Student: How does a nanobody grip a site made largely of small side chains and backbone, with a few larger greasy groups? The target is the thiamine biosynthesis protein ThiS from Pseudomonadota: MSEFTLNNEPRPWRPDLSVATLLAEQGRAADAVATALNGAFLPRARRETTLIQPGDALTLIQPITGG

The starting nanobody is: QVQLVESGGGSAQPGGSLRLSCAVSGSISNLLNIGWFRQAPGKQRELVARIFEANGRTNYADSVKGRFTISRDNGWNTVYLQSNSLKPEDSAVYYCNVEGVDLRRLELLTYWGQGTQVTVSS

Predicted structure:
Amino acid sequence: MSEFTLNNEPRPWRPDLSVATLLAEQGRAADAVATALNGAFLPRARRETTLIQPGDALTLIQPITGG
Amino acid sequence: QVQLVESGGGSAQPGGSLRLSCAVSGSISNLLNIGWFRQAPGKQRELVARIFEANGRTNYADSVKGRFTISRDNGWNTVYLQSNSLKPEDSAVYYCNVEGVDLRRLELLTYWGQGTQVTVSS
């Protein structure tokens, strides 16, 4: 299988795709979301070195904003 | 405040079973997972089993696959570890662990219980 999921939606997987690169492609500011990979928290500092694998589930978590 | 209280530890014979429970009280901001870790004397704490809130998937250490089962109630107020076919090497303090996300800081929230002893005699 050559896919991963982003917030439960299938996405094409490719080699050398980091979480940081994916966020940039999604137009997301890095400090505007928290991330979990396969249910485990992924700190911002590890996103650049964390390569997405086939079958991974990436979750983007938005902050609570004021009103 | 989040509090985790483990119960169900004790002594077992080899081949026996124990059911560990973790009672979770308080509010967890954006729950990611709940699981069980264990630590034997002189060893590092190791993952035993984890269940993920988002999809209900589970993850087990190789040493317990097929023998241990993690489950939870509908409200995530109690998480269980059914520990079957126990071996002396399963003897350890078992800890409940919760991870969530602080939605204001976008940072990991980690909570640990105080642990419950499991002893499997030879």

Tutor: It needs close nonpolar fits and well-placed hydrogen bonds. Every structure and outcome here is computed, with no measured affinity behind it. Numbering is sequential along each chain, without an antibody scheme. Each swap alters the binder, and each variant is compared with the best design so far, the template.

Student: What does Asn33→Tyr + Arg57→Ser do to binding?

Tutor: It impairs predicted binding, and no reliable pose emerges. Asn33 in CDR1 hydrogen-bonds to the backbone of target Gly39, while Arg57 in CDR2 has no lasting contact. A bulky ring probably cannot reproduce that bond, though neither swap is tested alone.

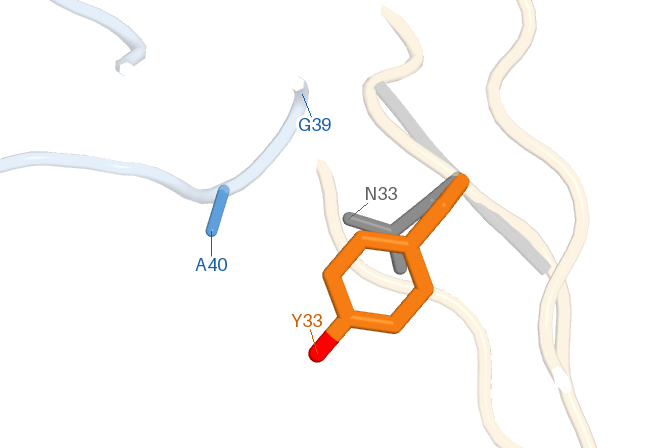
Asn33→Tyr overlaid on the template's pose near Gly39 and Ala40, with the old side chain gray, the new orange and the target blue. These views use one predicted model apiece and draw its polar contacts as dashes; only those that persist from model to model count as bonds in the text.

Student: Does binding drop with Leu32→Ile + Leu108→Ile?

Tutor: Yes, it is predicted to drop, with no dependable pose. Both leucines lie against target Phe41, and Leu32 also meets target Ala36. Isoleucine branches nearer the backbone, which may spoil either fit.

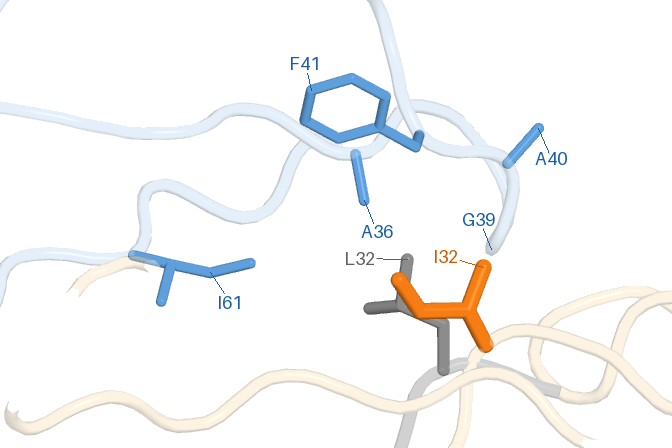
Leu32→Ile near target Ala36 and Phe41.

Student: How would you categorise Phe52→Asn + Leu108→Met?

Tutor: As affinity-reducing in the prediction, which leaves the pose uncertain. Phe52 in CDR2 covers target Asn38 and Gly39. Polar asparagine may cover them poorly, or flexible methionine may sit less well on target Phe41.

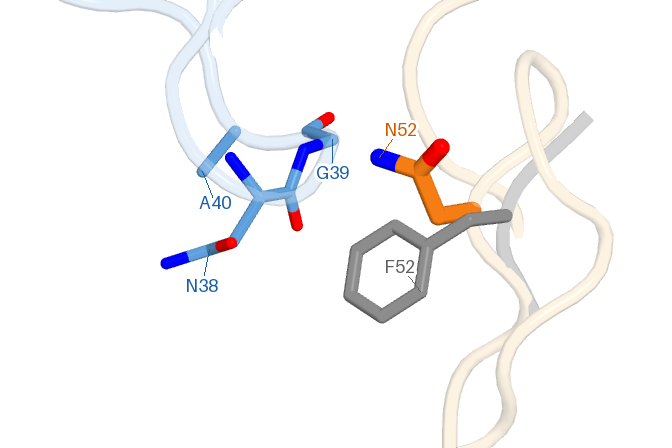
Phe52→Asn overlaid on the template's pose near target Asn38 and Gly39.

Student: Can Phe52→Ile out-bind the template?

Tutor: Yes, it is predicted to. Isoleucine keeps the contacts with target Asn38 and Gly39, and the backbone of binder Ala54 gains a hydrogen bond to target Asn8. A smaller greasy group may let the loop settle closer. This becomes the template.

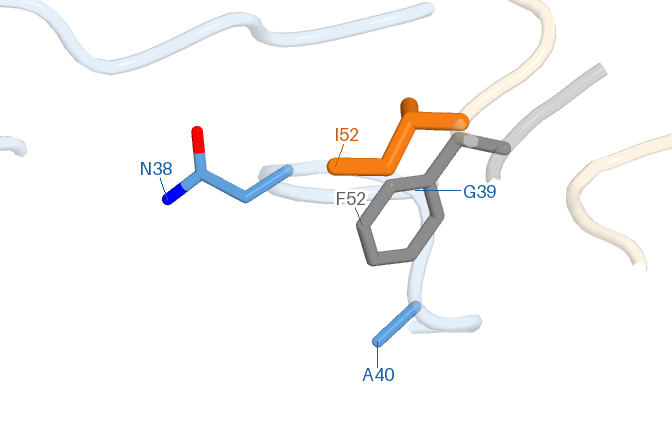
Phe52→Ile near target Asn38, Gly39 and Ala40.

Student: Is Ala54→Asp + Leu108→Gly an upgrade or a downgrade?

Tutor: A predicted upgrade, and both swaps carry forward. Asp54 loses the bond to target Asn8, only grazing it and Thr59, and Gly108 hardly reaches target Phe41. Binder Asn30, Ile52 and Val101 lose packing on target Ile61, Asn38 and Phe41, respectively. But Glu99 in CDR3 now lies against Phe41 and hydrogen-bonds to its backbone. Removing the leucine may make room for this, though neither swap can take sole credit.

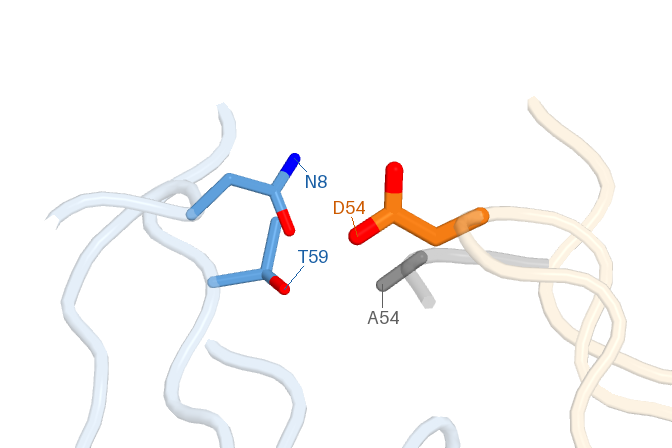
Ala54→Asp near target Asn8 and Thr59.

Student: What does Leu32→Ile + Arg50→Tyr do?

Tutor: It greatly impairs predicted binding. Ile32 still meets target Ala36 and Phe41. Where Arg50 skimmed target Ala40, Tyr50 hydrogen-bonds to the backbone of target Asn38. Several earlier contacts return, while binder Leu106 loses target Pro63. These changes don't explain so large a fall.

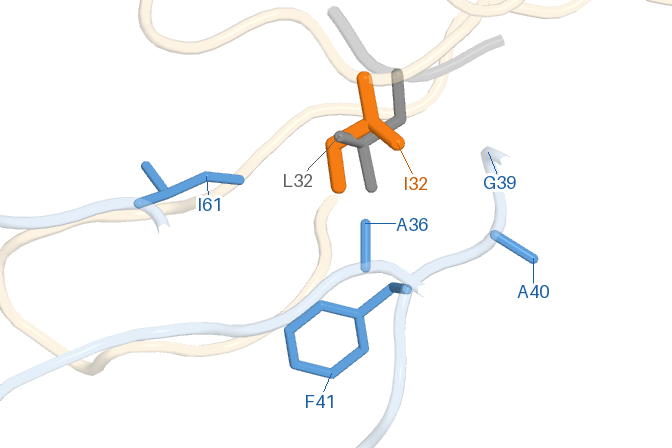
Leu32→Ile near target Ala36, Phe41 and Ile61.

Student: Does binding drop with Asn30→Met + Gly108→Asp?

Tutor: Yes, steeply in the prediction, and no trustworthy pose remains. Asn30 only brushes target Ile61, as Gly108 does target Phe41. Aspartate could put an unwelcome charge beside that ring and near binder Glu99, but methionine may contribute too.

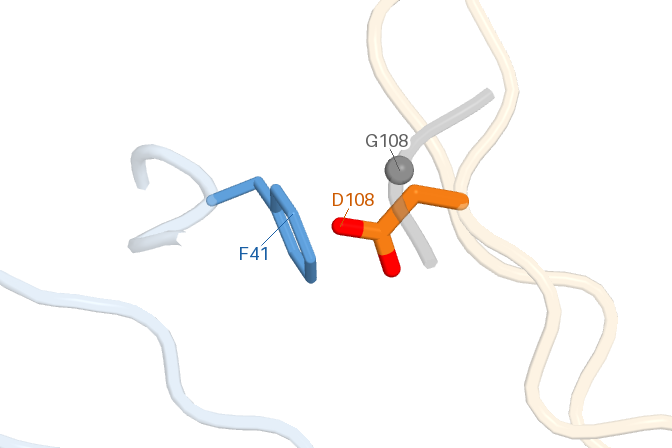
Gly108→Asp overlaid on the template's pose near target Phe41.

Student: Which category fits Glu99→Gln + Gly108→Gln?

Tutor: Affinity-reducing, as modelled. Gln108 gains packing on target Phe41, but Gln99 loses the backbone bond and hardly touches that residue. Filling position 108 apparently cannot replace what glutamate supplies, and may crowd position 99.

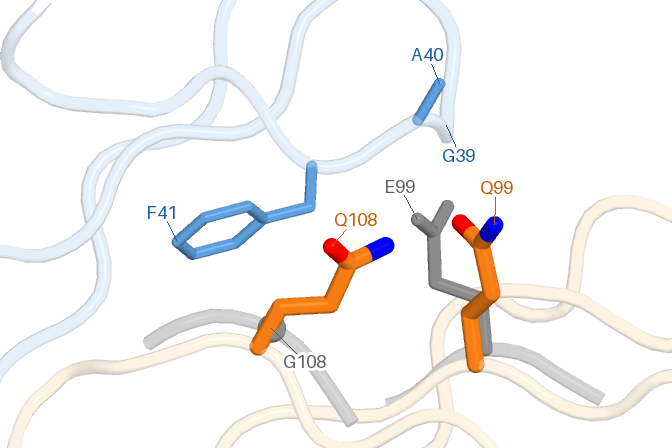
Glu99→Gln + Gly108→Gln near target Gly39, Ala40 and Phe41.

Student: Can Ile28→Val beat the template?

Tutor: No, it roughly ties in the prediction. Neither side chain at this CDR1 position holds a contact with the target, so trimming a carbon plausibly matters little. Ile28 stays.

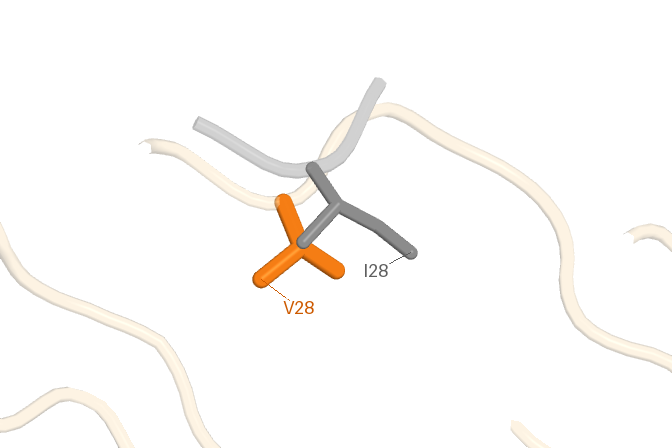
Ile28→Val, with no target residue close enough to draw.

Student: Upgrade or downgrade for Asn30→Tyr + Leu109→Ile?

Tutor: An expected upgrade, and the new template. Tyr30 rests on target Ile61, which asparagine only brushed, and its broad ring suits that greasy side chain. Binder Leu103 also settles against target Ile64, gaining a backbone-to-backbone hydrogen bond. Position 109 makes no stable contact before or after, so tyrosine is the likelier cause, although Ile109 could help shape CDR3.

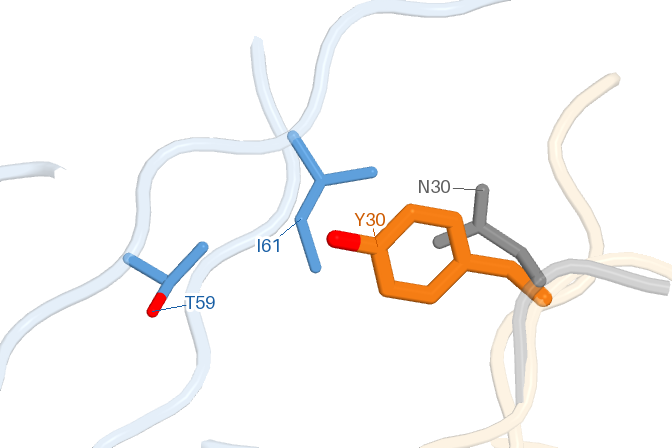
Asn30→Tyr near target Thr59 and Ile61.

Student: What is the effect of Leu32→Ile + Gly108→Leu?

Tutor: Predicted binding is badly impaired, with no credible pose. The pair reshapes the side chain on target Ala36 and Phe41, and restores bulk where binder Glu99 now meets Phe41. Every variant with Ile32 has lost ground, though always with a second swap.

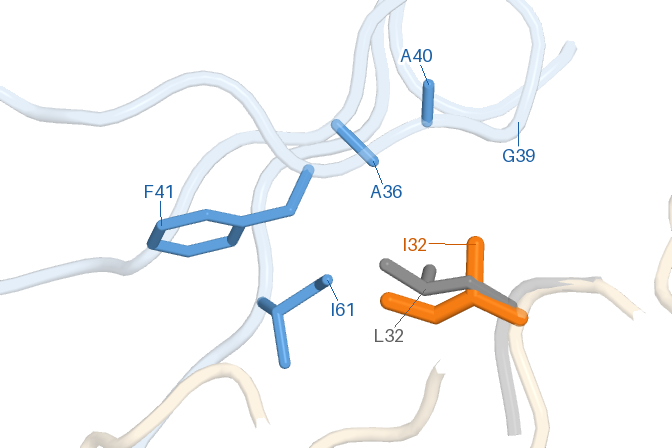
Leu32→Ile overlaid on the template's pose near target Ala36 and Phe41.

Student: Does binding fall with Ile34→Val + Asp54→Val?

Tutor: No, it is predicted to hold about steady, so the template stays. Position 34 stays clear of the target. Unlike aspartate, Val54 bonds through its backbone to target Asn8, and binder Ile52 regains target Asn38, but binder Glu99 loses its bond to target Phe41. The gains and loss may cancel.

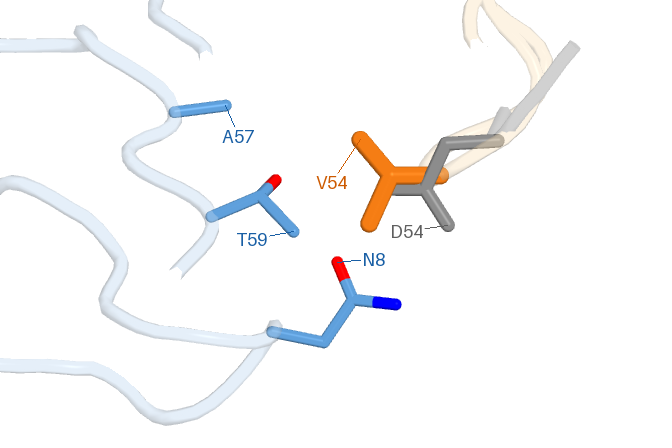
Asp54→Val near target Asn8, Ala57 and Thr59.

Student: How do you classify Leu106→Phe?

Tutor: As affinity-reducing, by prediction. Leu106 in CDR3 nestles against target Ala32, Val33, Ala34 and Pro63. Phenylalanine keeps these and adds Gln62, but binder Leu103 loses both its bond and its packing with target Ile64. The larger ring seems to displace that part of the loop.

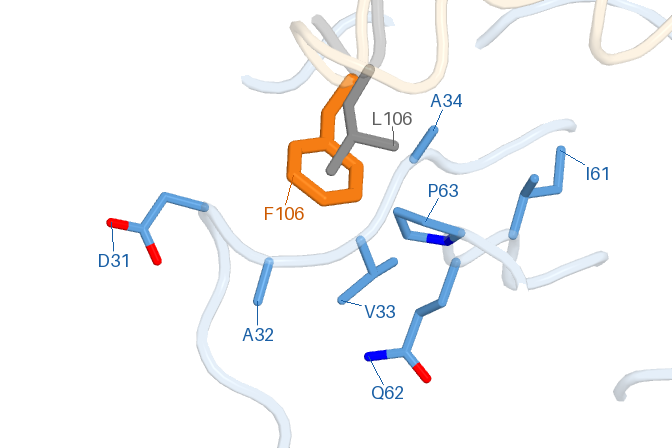
Leu106→Phe near target Ala32, Val33, Ala34, Gln62 and Pro63.

Student: Can Tyr30→His + Leu106→Tyr out-bind the template?

Tutor: No, it is expected to fall short. His30 still meets target Ile61, and Tyr106 keeps leucine's partners. Binder Leu103 again leaves target Ile64, now touching Pro63. That repeat points to the ring at 106, without clearing histidine.

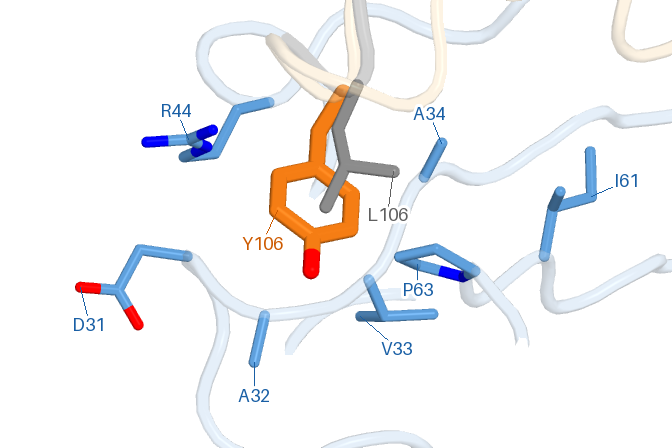
Leu106→Tyr near target Ala32, Val33, Ala34 and Pro63.

Student: Is Arg105→Lys a step up or down?

Tutor: Neither; a sideways move in the prediction. Arg105 only skims target Arg44, and lysine keeps the charge without any steady contact, so little seems at stake. Arg105 stays.

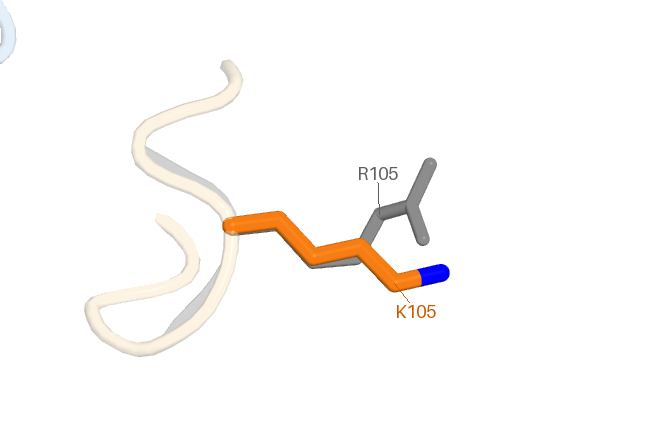
Arg105→Lys, with no target residue near enough to show.

Student: What does Glu99→Tyr do?

Tutor: It sharply impairs predicted binding. Tyrosine still lies against target Phe41 but loses the backbone bond, and binder Leu106 loses target Ala32. A carboxylate is well suited to accepting a backbone hydrogen bond. Since Glu99's bond vanished once before without net cost, the ring's bulk probably hurts as well.

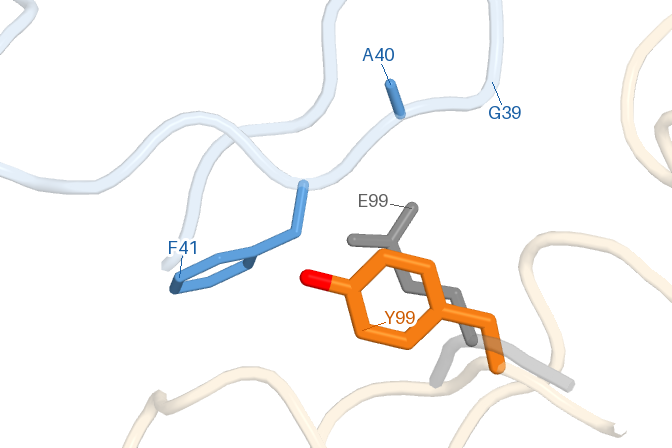
Glu99→Tyr near target Gly39, Ala40 and Phe41.

Student: Does binding drop with Asp54→Gly + Leu103→Ser?

Tutor: Yes, the prediction has it dropping. Gly54 gives up faint contacts with target Asn8 and Thr59. Ser103 keeps the bond and packing with target Ile64, and binder Val101 gains target Ile61. The contacts offer no clear reason; less greasy surface or a looser CDR2 might be responsible.

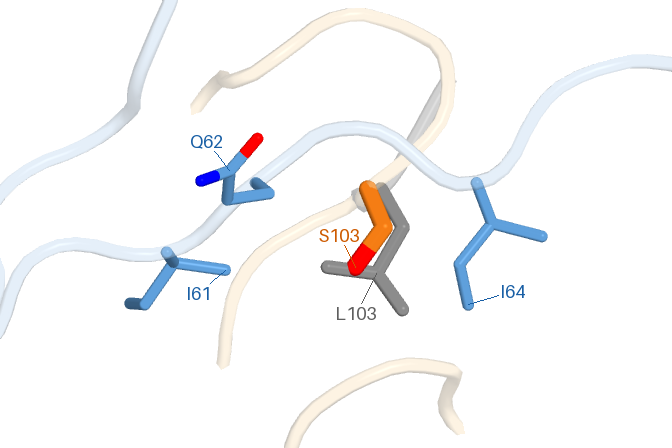
Leu103→Ser near target Ile61, Gln62 and Ile64.

Student: Which design comes out best?

Tutor: The one with Asn30→Tyr + Phe52→Ile + Ala54→Asp + Leu108→Gly + Leu109→Ile. It is predicted to bind far better than the start, with moderate confidence in its interface: QVQLVESGGGSAQPGGSLRLSCAVSGSISYLLNIGWFRQAPGKQRELVARIIEDNGRTNYADSVKGRFTISRDNGWNTVYLQSNSLKPEDSAVYYCNVEGVDLRRLEGITYWGQGTQVTVSS

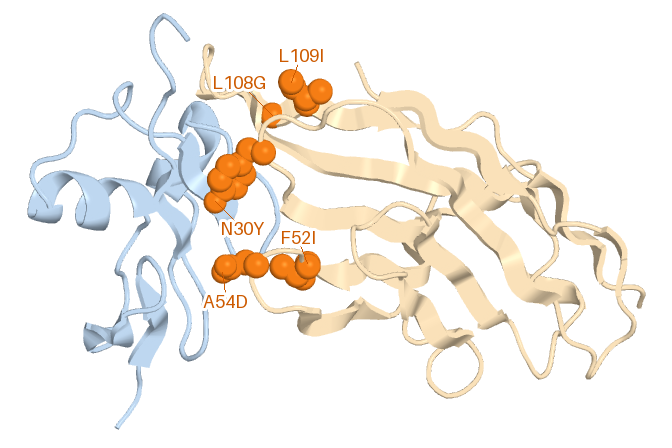
The final complex, target pale blue and binder pale orange, with side chains that differ from the start as orange spheres.

Student: So what does this target want from a binder?

Tutor: The predictions favor well-fitted nonpolar contacts: Tyr30 on target Ile61, Leu32 on Ala36 and Phe41, a compact Ile52 over Gly39, and Leu106 against Ala32, Val33, Ala34 and Pro63. They also favor hydrogen bonds to the target's backbone, from binder Asn33 to Gly39, Glu99 to Phe41, and the main chain of Leu103 to Ile64. Binder positions 28 and 105 tolerate conservative swaps.

They disfavor aromatic rings at binder positions 99 and 106, even when a ring adds a contact. More tentatively, since these swaps came in pairs, they argue against isoleucine at 32, tyrosine at 33, and putting a side chain back at 108.